# Substitutions at the interface between a nanobody and Thermotoga archease

The target was archease from Thermotoga. The site comprised a glutamate-rich helix, the strand alongside it, and neighbouring strand and loop residues, so it offered both acidic groups and hydrophobic surface.

Target sequence: MRKPIEHTADIAYEISGNSYEELLEEARNILLEEEGIVLDTEEKEKMYPLEETEDAFFDTVNDWILEISKGWAPWRIKREGNELKVTFRKIRKKEGTEIKALTYHLLKFERDGDVLKTKVVFDT

The binder was a 116-residue nanobody, starting from this sequence: QLQLVESGGGLVQAGGSMRLSCAASGTFSLLSMGWHRQAPGKQRELVAKIIGGAIRYDDSVKGRFTISRDNTKNTVYLQMNSLKVEDTAVYYCAASRWVDEYLKYWGQGTQVTVSS

Computed backbone of the complex, before any changes:
């Protein structure tokens, strides 16, 4: 019996931080590193909910992946009231591996003392 | 100028262990540090990297290799256990910075030879 194996090139990390925002910063760093992003100077901003849940994290990071496909990389993340302001920079070029999506696979916030952690699995 | 200096390579018998070190010169804030390797006649491939607190391993080394970073020495380590002949390669330290752009740096490489 032979089953075709659907090709999914996965990149998996464990990330940790002392806050939800620090987990988002780790996700940003993964996107920048893996896609080998070279920035230009033009900026734009988007607002995201500050709900501190796996669903909000999933939605936010996947919107960042979409923005990267449009030529905009997340750069600065700042809490403003009940929202997050994300400053994006224009992408000059990408020299690395395209990340297509963050999946729900293994996405579960766990707390170890003051440290918040999760695994993140990206499709490439 | 940022320079990466590898150490710890050499000859080891299959099943043995070896620890590689890579120190970054200067006071630069680094986004990532990690290890790649290149076997004769093959392309350079990722072995492991650490980005802040995030760690990635190539599937071929999971469970056998452990990457760690000493923030006080700006140094990354690769502990290699249960070594196989196919682990024979030149191991290159790599680091990145992200200021206004992504910058990548490479060491000179250190030979690891695993004999049967």
């Amino acid at each position: 019996m032979r089953k075709p194996i659907e090709h999914t090139a996965d990149i998996a990390y464990e990330i940790s931080g002392n806050s939800y925002e620090e987990l988002l910063e780790e996700a940003r760093n993964i996107l920048l590193e893996e896609e080998g992003i070279v920035l230009d100077t033009e900026e734009k901003e988007k607002m995201y909910p500050l709900e501190e849940t796996e669903d909000a994290f999933f939605d936010t990071v996947n919107d960042w992946i979409l923005e990267i496909s449009k030529g905009w990389a997340p750069w600065r993340i700042k809490r403003e009231g009940n929202e997050l302001k994300v400053t994006f920079r224009k992408i000059r070029k990408k020299e690395g591996t395209e990340i297509k999506a963050l999946t729900y696979h293994l996405l579960k916030f766990e707390r170890d003392g003051d440290v918040l952690k999760t695994k993140v699995v990206f499709d490439t | 100028q940022l320079q990466l200096v590898e150490s710890g390579g050499g000859l080891v018998q299959a099943g043995g262990s070896m620890r590689l070190s890579c120190a970054a010169s200067g006071t630069f804030s680094l986004l990532s540090m990690g290890w790649h390797r290149q076997a004769p006649g093959k392309q350079r491939e990722l072995v492991a990297k650490i980005i802040g607190g995030a760690i990635r391993y190539d599937d071929s080394v999971k469970g056998r290799f452990t990457i760690s970073r000493d923030n006080t020495k700006n140094t990354v380590y690769l502990q290699m256990n249960s070594l196989k002949v196919e682990d024979t390669a030149v191991y290159y330290c790599a680091a990145s910075r992200w200021v206004d752009e992504y910058l990548k740096y490479w060491g000179q490489g250190t030979q690891v030879t695993v004999s049967s």

Every complex described here was modelled, and the binding outcomes are predictions from those models rather than measurements. Numbering runs sequentially along each chain and follows no antibody scheme. Each candidate carried one substitution in the best design so far, the incumbent, and was compared with it.

## p.Ala54Trp

Per the model, p.Ala54Trp probably impaired recognition of the target. Ala54, in the binder's CDR2 loop, had rested against target Tyr13 on the strand and Ile30 on the helix. With tryptophan there, the binder could not be placed reliably, perhaps because an indole needs much more room than a methyl group. The starting design remained the incumbent.

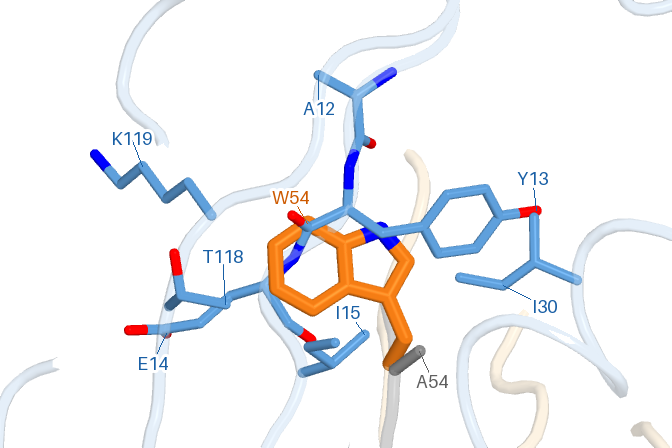
The p.Ala54Trp variant laid onto the earlier pose, with the old side chain gray, the new one orange, and target residues including Tyr13, Ile15 and Ile30 blue. These views use one predicted model apiece and draw its polar contacts as dashes; only those that persist from model to model count as bonds in the text.

## p.Gly53Arg

The next change was p.Gly53Arg, and its predicted effect was a far tighter hold on the target. Gly53 in CDR2 had only grazed target Glu14 and Glu26. Arginine lay against target Ser16 and Gly17, formed a salt bridge with Glu22, and hydrogen-bonded through its backbone to Glu26. Nearby, binder Ile51 gained packing against target Ile30, and the backbone of binder Ala54 also bonded to target Glu26.

A long, positive side chain suits this acidic helix, and the neighbouring gains suggest that it helped seat the loop. This candidate became the incumbent, carrying Arg53 forward.

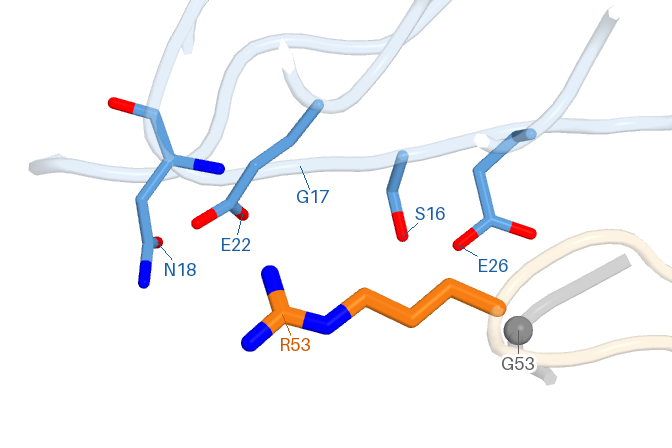
The p.Gly53Arg substitution beside target Ser16, Gly17, Glu22 and Glu26.

## p.Trp98Asn

Think of p.Trp98Asn as a downgrade to predicted binding. Trp98 in CDR3 had covered a hydrophobic patch formed by target Leu32, Leu39 and Trp75. Asparagine instead hydrogen-bonded to the backbone of target Ile37, while binder Asp100 gained a backbone hydrogen bond to target Arg92. These polar contacts apparently could not repay the lost packing, and Trp98 stayed.

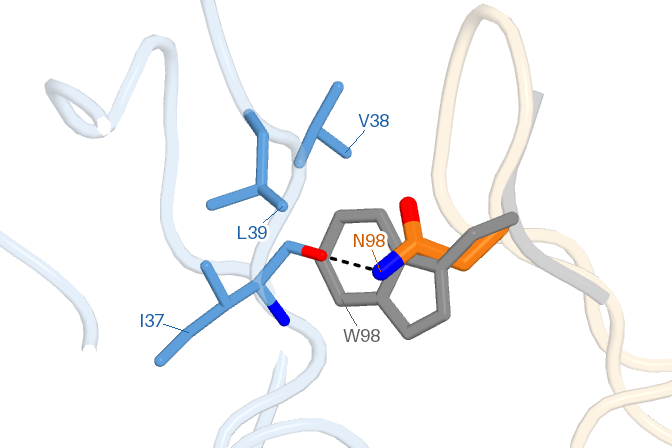
The p.Trp98Asn substitution near target Ile37, Val38 and Leu39, with the old binder laid onto the new pose.

## p.Ala54Arg

All told, the p.Ala54Arg variant was predicted to bind far more weakly. In the incumbent, Ala54 nestled against target Tyr13, Ile15 and Ile30, with its backbone bonded to Glu26. The variant gave no dependable complex and was dropped. Although arginine had suited the adjacent position, here it probably brought bulk and charge into a small hydrophobic recess.

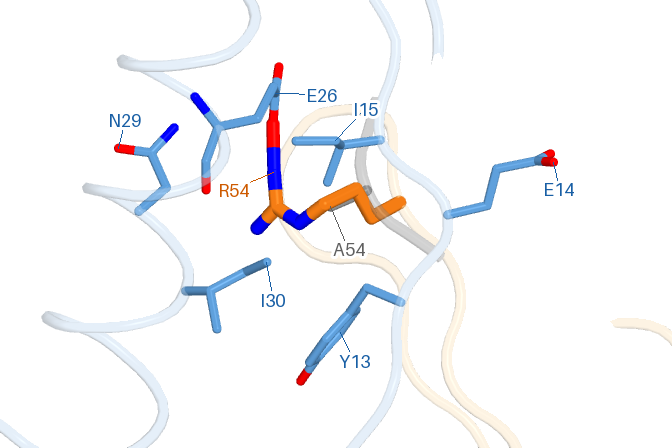
The p.Ala54Arg substitution among target Tyr13, Ile15, Glu26 and Ile30.

## p.Ile51Tyr

Modelled engagement of the target waned sharply with p.Ile51Tyr. Ile51 in CDR2 had spanned strand and helix, touching target Tyr13, Asn29, Ile30 and Glu33. The variant's placement was too uncertain to assign contacts, but a rigid phenol ring may have fitted poorly in that space. The incumbent stood.

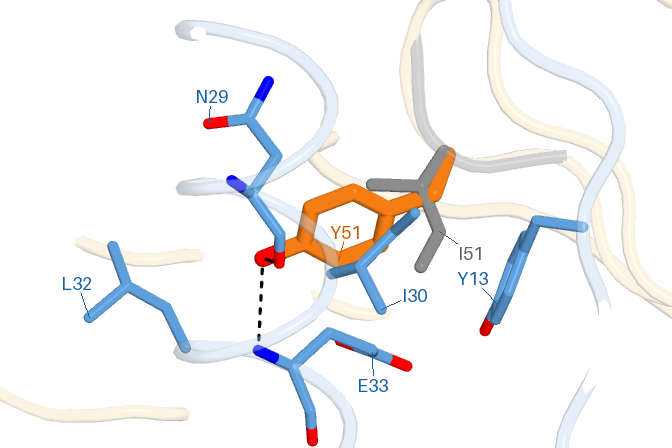
The p.Ile51Tyr substitution with target Tyr13, Asn29, Ile30 and Glu33.

## p.Ile51Gly

The p.Ile51Gly substitution greatly weakened predicted binding. Glycine removed the side chain that had joined target Tyr13 to the helix surface, and no convincing binding mode emerged. It probably left a gap and made CDR2 more flexible, so Ile51 was kept.

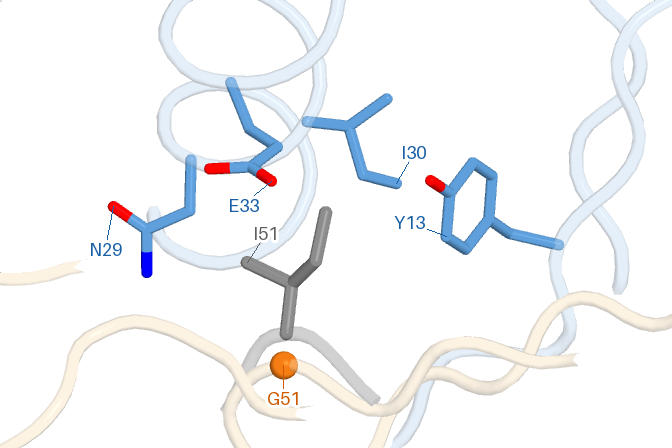
The p.Ile51Gly variant laid onto the earlier pose, facing target Tyr13, Asn29, Ile30 and Glu33.

## p.Ile55Arg

According to the model, p.Ile55Arg probably impaired recognition severely. Ile55 in CDR2 had made a main-chain hydrogen bond with the backbone of target Glu14, whereas the variant had no trustworthy placement. Arginine can in principle make the same bond, so that contact alone did not explain the loss. The incumbent was unchanged.

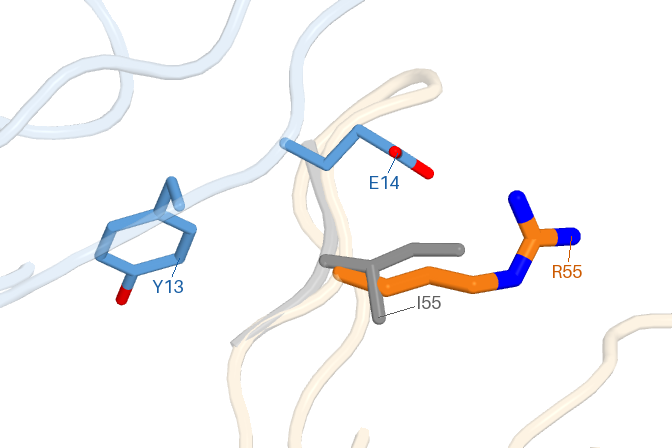
The p.Ile55Arg variant laid onto the earlier pose, beside target Tyr13 and Glu14.

## p.Ile51Phe

With the change p.Ile51Phe, the binder's computed hold became far looser. Isoleucine's packing against target Tyr13, Asn29, Ile30 and Glu33 gave way to an uncertain complex, and the candidate was discarded. Phenylalanine lacks tyrosine's hydroxyl yet also fared badly, which pointed to the ring's size or shape. Together with glycine, the aromatics suggested a space that needed filling by something compact.

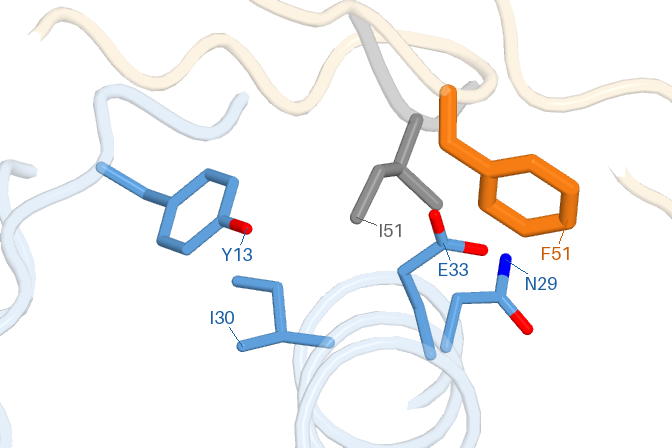
The p.Ile51Phe substitution against target Tyr13, Asn29, Ile30 and Glu33.

## p.Ala54Gly

Read p.Ala54Gly as a large downgrade to modelled binding. It removed the methyl group that had sat among target Tyr13, Ile15 and Ile30, and the binder's position became uncertain. Crowding could not account for this result. More likely, alanine supplied useful packing, restrained the loop, or both, and it was retained.

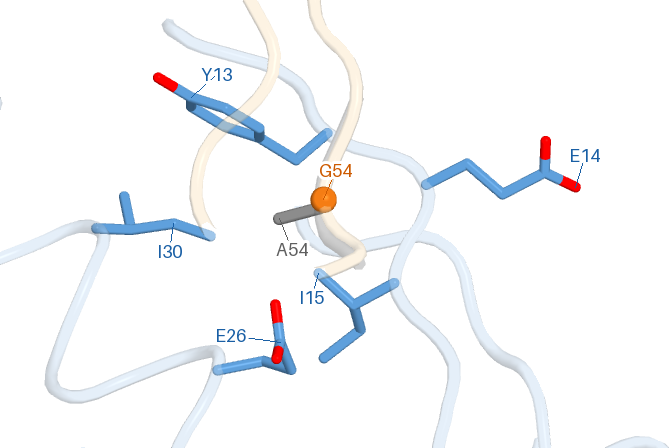
The p.Ala54Gly substitution near target Tyr13, Ile15, Glu26 and Ile30.

## p.Ala54Phe

Overall, the p.Ala54Phe variant bound far more weakly in the prediction. An aromatic ring might seem a natural partner for target Tyr13, Ile15 and Ile30, which alanine had touched, but no credible complex formed. As with tryptophan, lack of room was the likely cause, and the incumbent stayed.

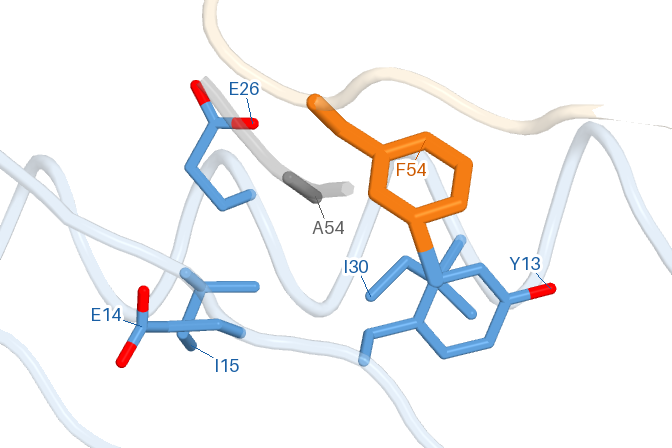
The p.Ala54Phe substitution beside target Tyr13, Ile15, Glu26 and Ile30.

## p.Ala54Met

Predicted engagement by the p.Ala54Met variant fell steeply. Methionine can bend in ways a ring cannot, yet the model found no reliable arrangement to replace alanine's fit against target Tyr13, Ile15 and Ile30. Flexibility apparently did not offset the extra volume, and the candidate was set aside.

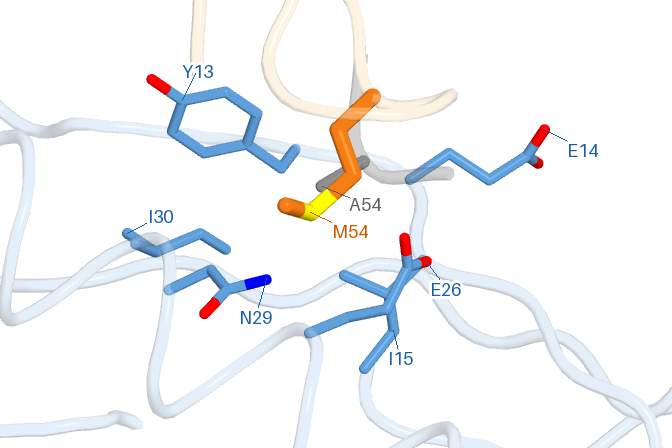
The p.Ala54Met substitution with target Tyr13, Ile15, Glu26, Asn29 and Ile30.

## p.Ala54Ile

The p.Ala54Ile substitution severely weakened computed binding. Alanine's hydrophobic contacts and its backbone bond to target Glu26 gave way to a poorly defined complex, so Ala54 remained. Branched, flexible, aromatic and charged replacements had all lost, as had glycine. The simplest inference was a recess sized for a methyl group.

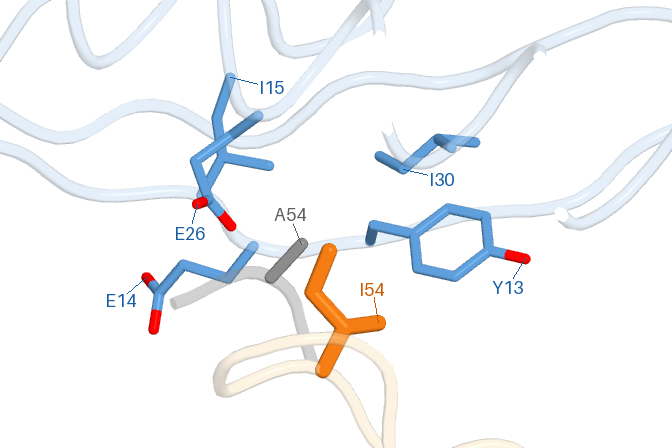
The p.Ala54Ile substitution among target Tyr13, Ile15, Glu26 and Ile30.

## p.Trp98Thr

Per the model, p.Trp98Thr probably impaired recognition by a wide margin. Like asparagine, threonine exchanged the packing against target Leu32, Leu39 and Trp75 for a hydrogen bond to the backbone of Ile37. Both results suggested that this patch needed a broad nonpolar surface, although the contacts did not clearly explain threonine's larger penalty. The incumbent kept Trp98.

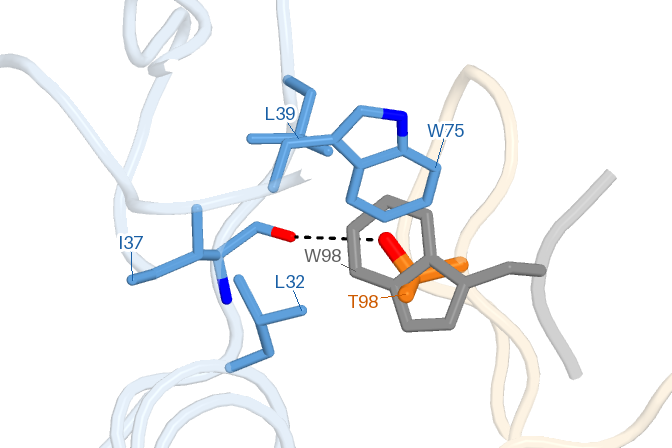
The p.Trp98Thr substitution facing target Leu32, Ile37, Leu39 and Trp75.

## p.Glu101Pro

The change p.Glu101Pro gave the binder a tighter predicted hold. Glu101 in CDR3 had merely brushed target Arg92, whereas proline settled against target Gly36 and Ile37. The adjacent binder residue, Tyr102, lost its hydrogen bond and packing with target Glu33 and gained contact with target Glu95.

Proline offers a compact nonpolar ring and restricts the backbone, and either property may have outweighed the lost bond. This candidate became the incumbent, carrying Pro101 alongside Arg53.

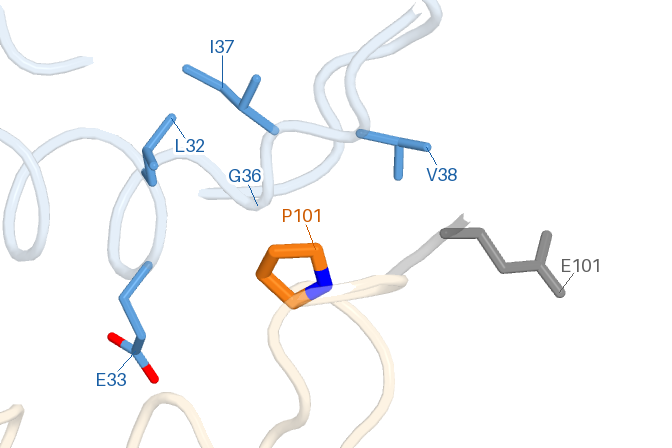
The p.Glu101Pro substitution near target Glu33, Gly36 and Ile37, with the old binder laid onto the new pose.

## p.Ile55Ala

Count p.Ile55Ala as a downgrade to expected binding. Alanine preserved the backbone-to-backbone hydrogen bond with target Glu14, so the contacts left the decline unexplained. One possibility, consistent with the arginine result too, is that β-branched isoleucine favored the extended conformation needed to pair with a strand. Ile55 was retained.

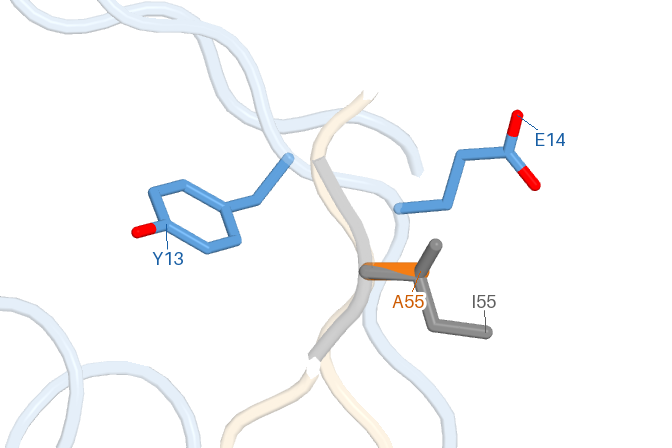
The p.Ile55Ala substitution alongside target Tyr13 and Glu14.

## p.Gly52Ser

All told, the p.Gly52Ser variant was predicted to bind more strongly. Gly52 in CDR2 had scarcely reached target Glu26, but serine formed a hydrogen bond with it. A small hydroxyl-bearing side chain suits a carboxylate, and it probably reinforced an anchor already used by the loop's backbone. This candidate became the incumbent.

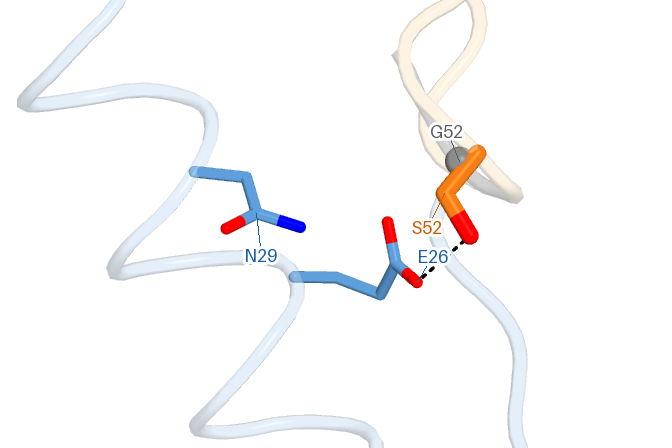
The p.Gly52Ser substitution beside target Glu26 and Asn29.

## p.Gly52Ser + p.Gly53Arg + p.Glu101Pro

The best design overall was p.Gly52Ser + p.Gly53Arg + p.Glu101Pro. It was predicted to bind far better than the starting nanobody, and its interface was modelled with confidence.

Final sequence: QLQLVESGGGLVQAGGSMRLSCAASGTFSLLSMGWHRQAPGKQRELVAKIISRAIRYDDSVKGRFTISRDNTKNTVYLQMNSLKVEDTAVYYCAASRWVDPYLKYWGQGTQVTVSS

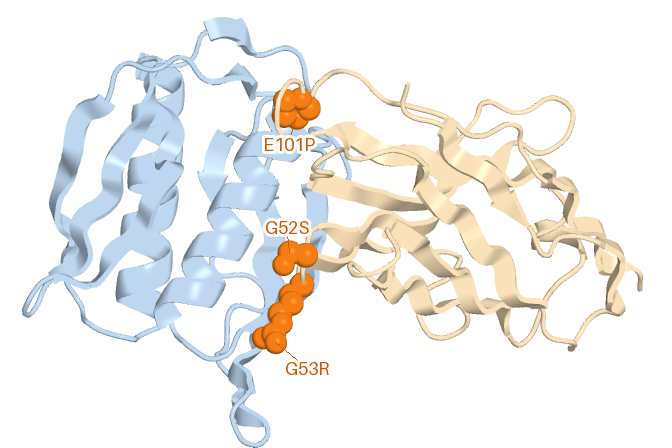
The whole final complex, with the target pale blue, the binder pale orange, and the side chains of binder Ser52, Arg53 and Pro101 as orange spheres.

All three gains came at positions that had made only glancing contact with the target, while every replacement of an established contact residue lost ground.

Against the acidic helix, the predictions favored positive charges and hydrogen-bond donors: binder Arg53 for target Glu22, and binder Ser52 for target Glu26. In the final model, binder Ser32, Lys49 and Lys104 also engaged target Glu33, and binder Lys49 and Arg56 paired with target Glu34, although those binder positions were never varied.

Elsewhere, the predictions favored closely matched nonpolar shapes. In CDR2, that meant a compact aliphatic Ile51 between strand and helix, a methyl-sized Ala54, and Ile55 along the target strand. In CDR3, it meant the broad aromatic Trp98, which finished against target Asn29 and Trp75, and Pro101 against target Gly36 and Ile37. The predictions argued against aromatics or glycine at binder position 51, anything larger or smaller than alanine at 54, arginine or alanine at 55, and small polar side chains at 98.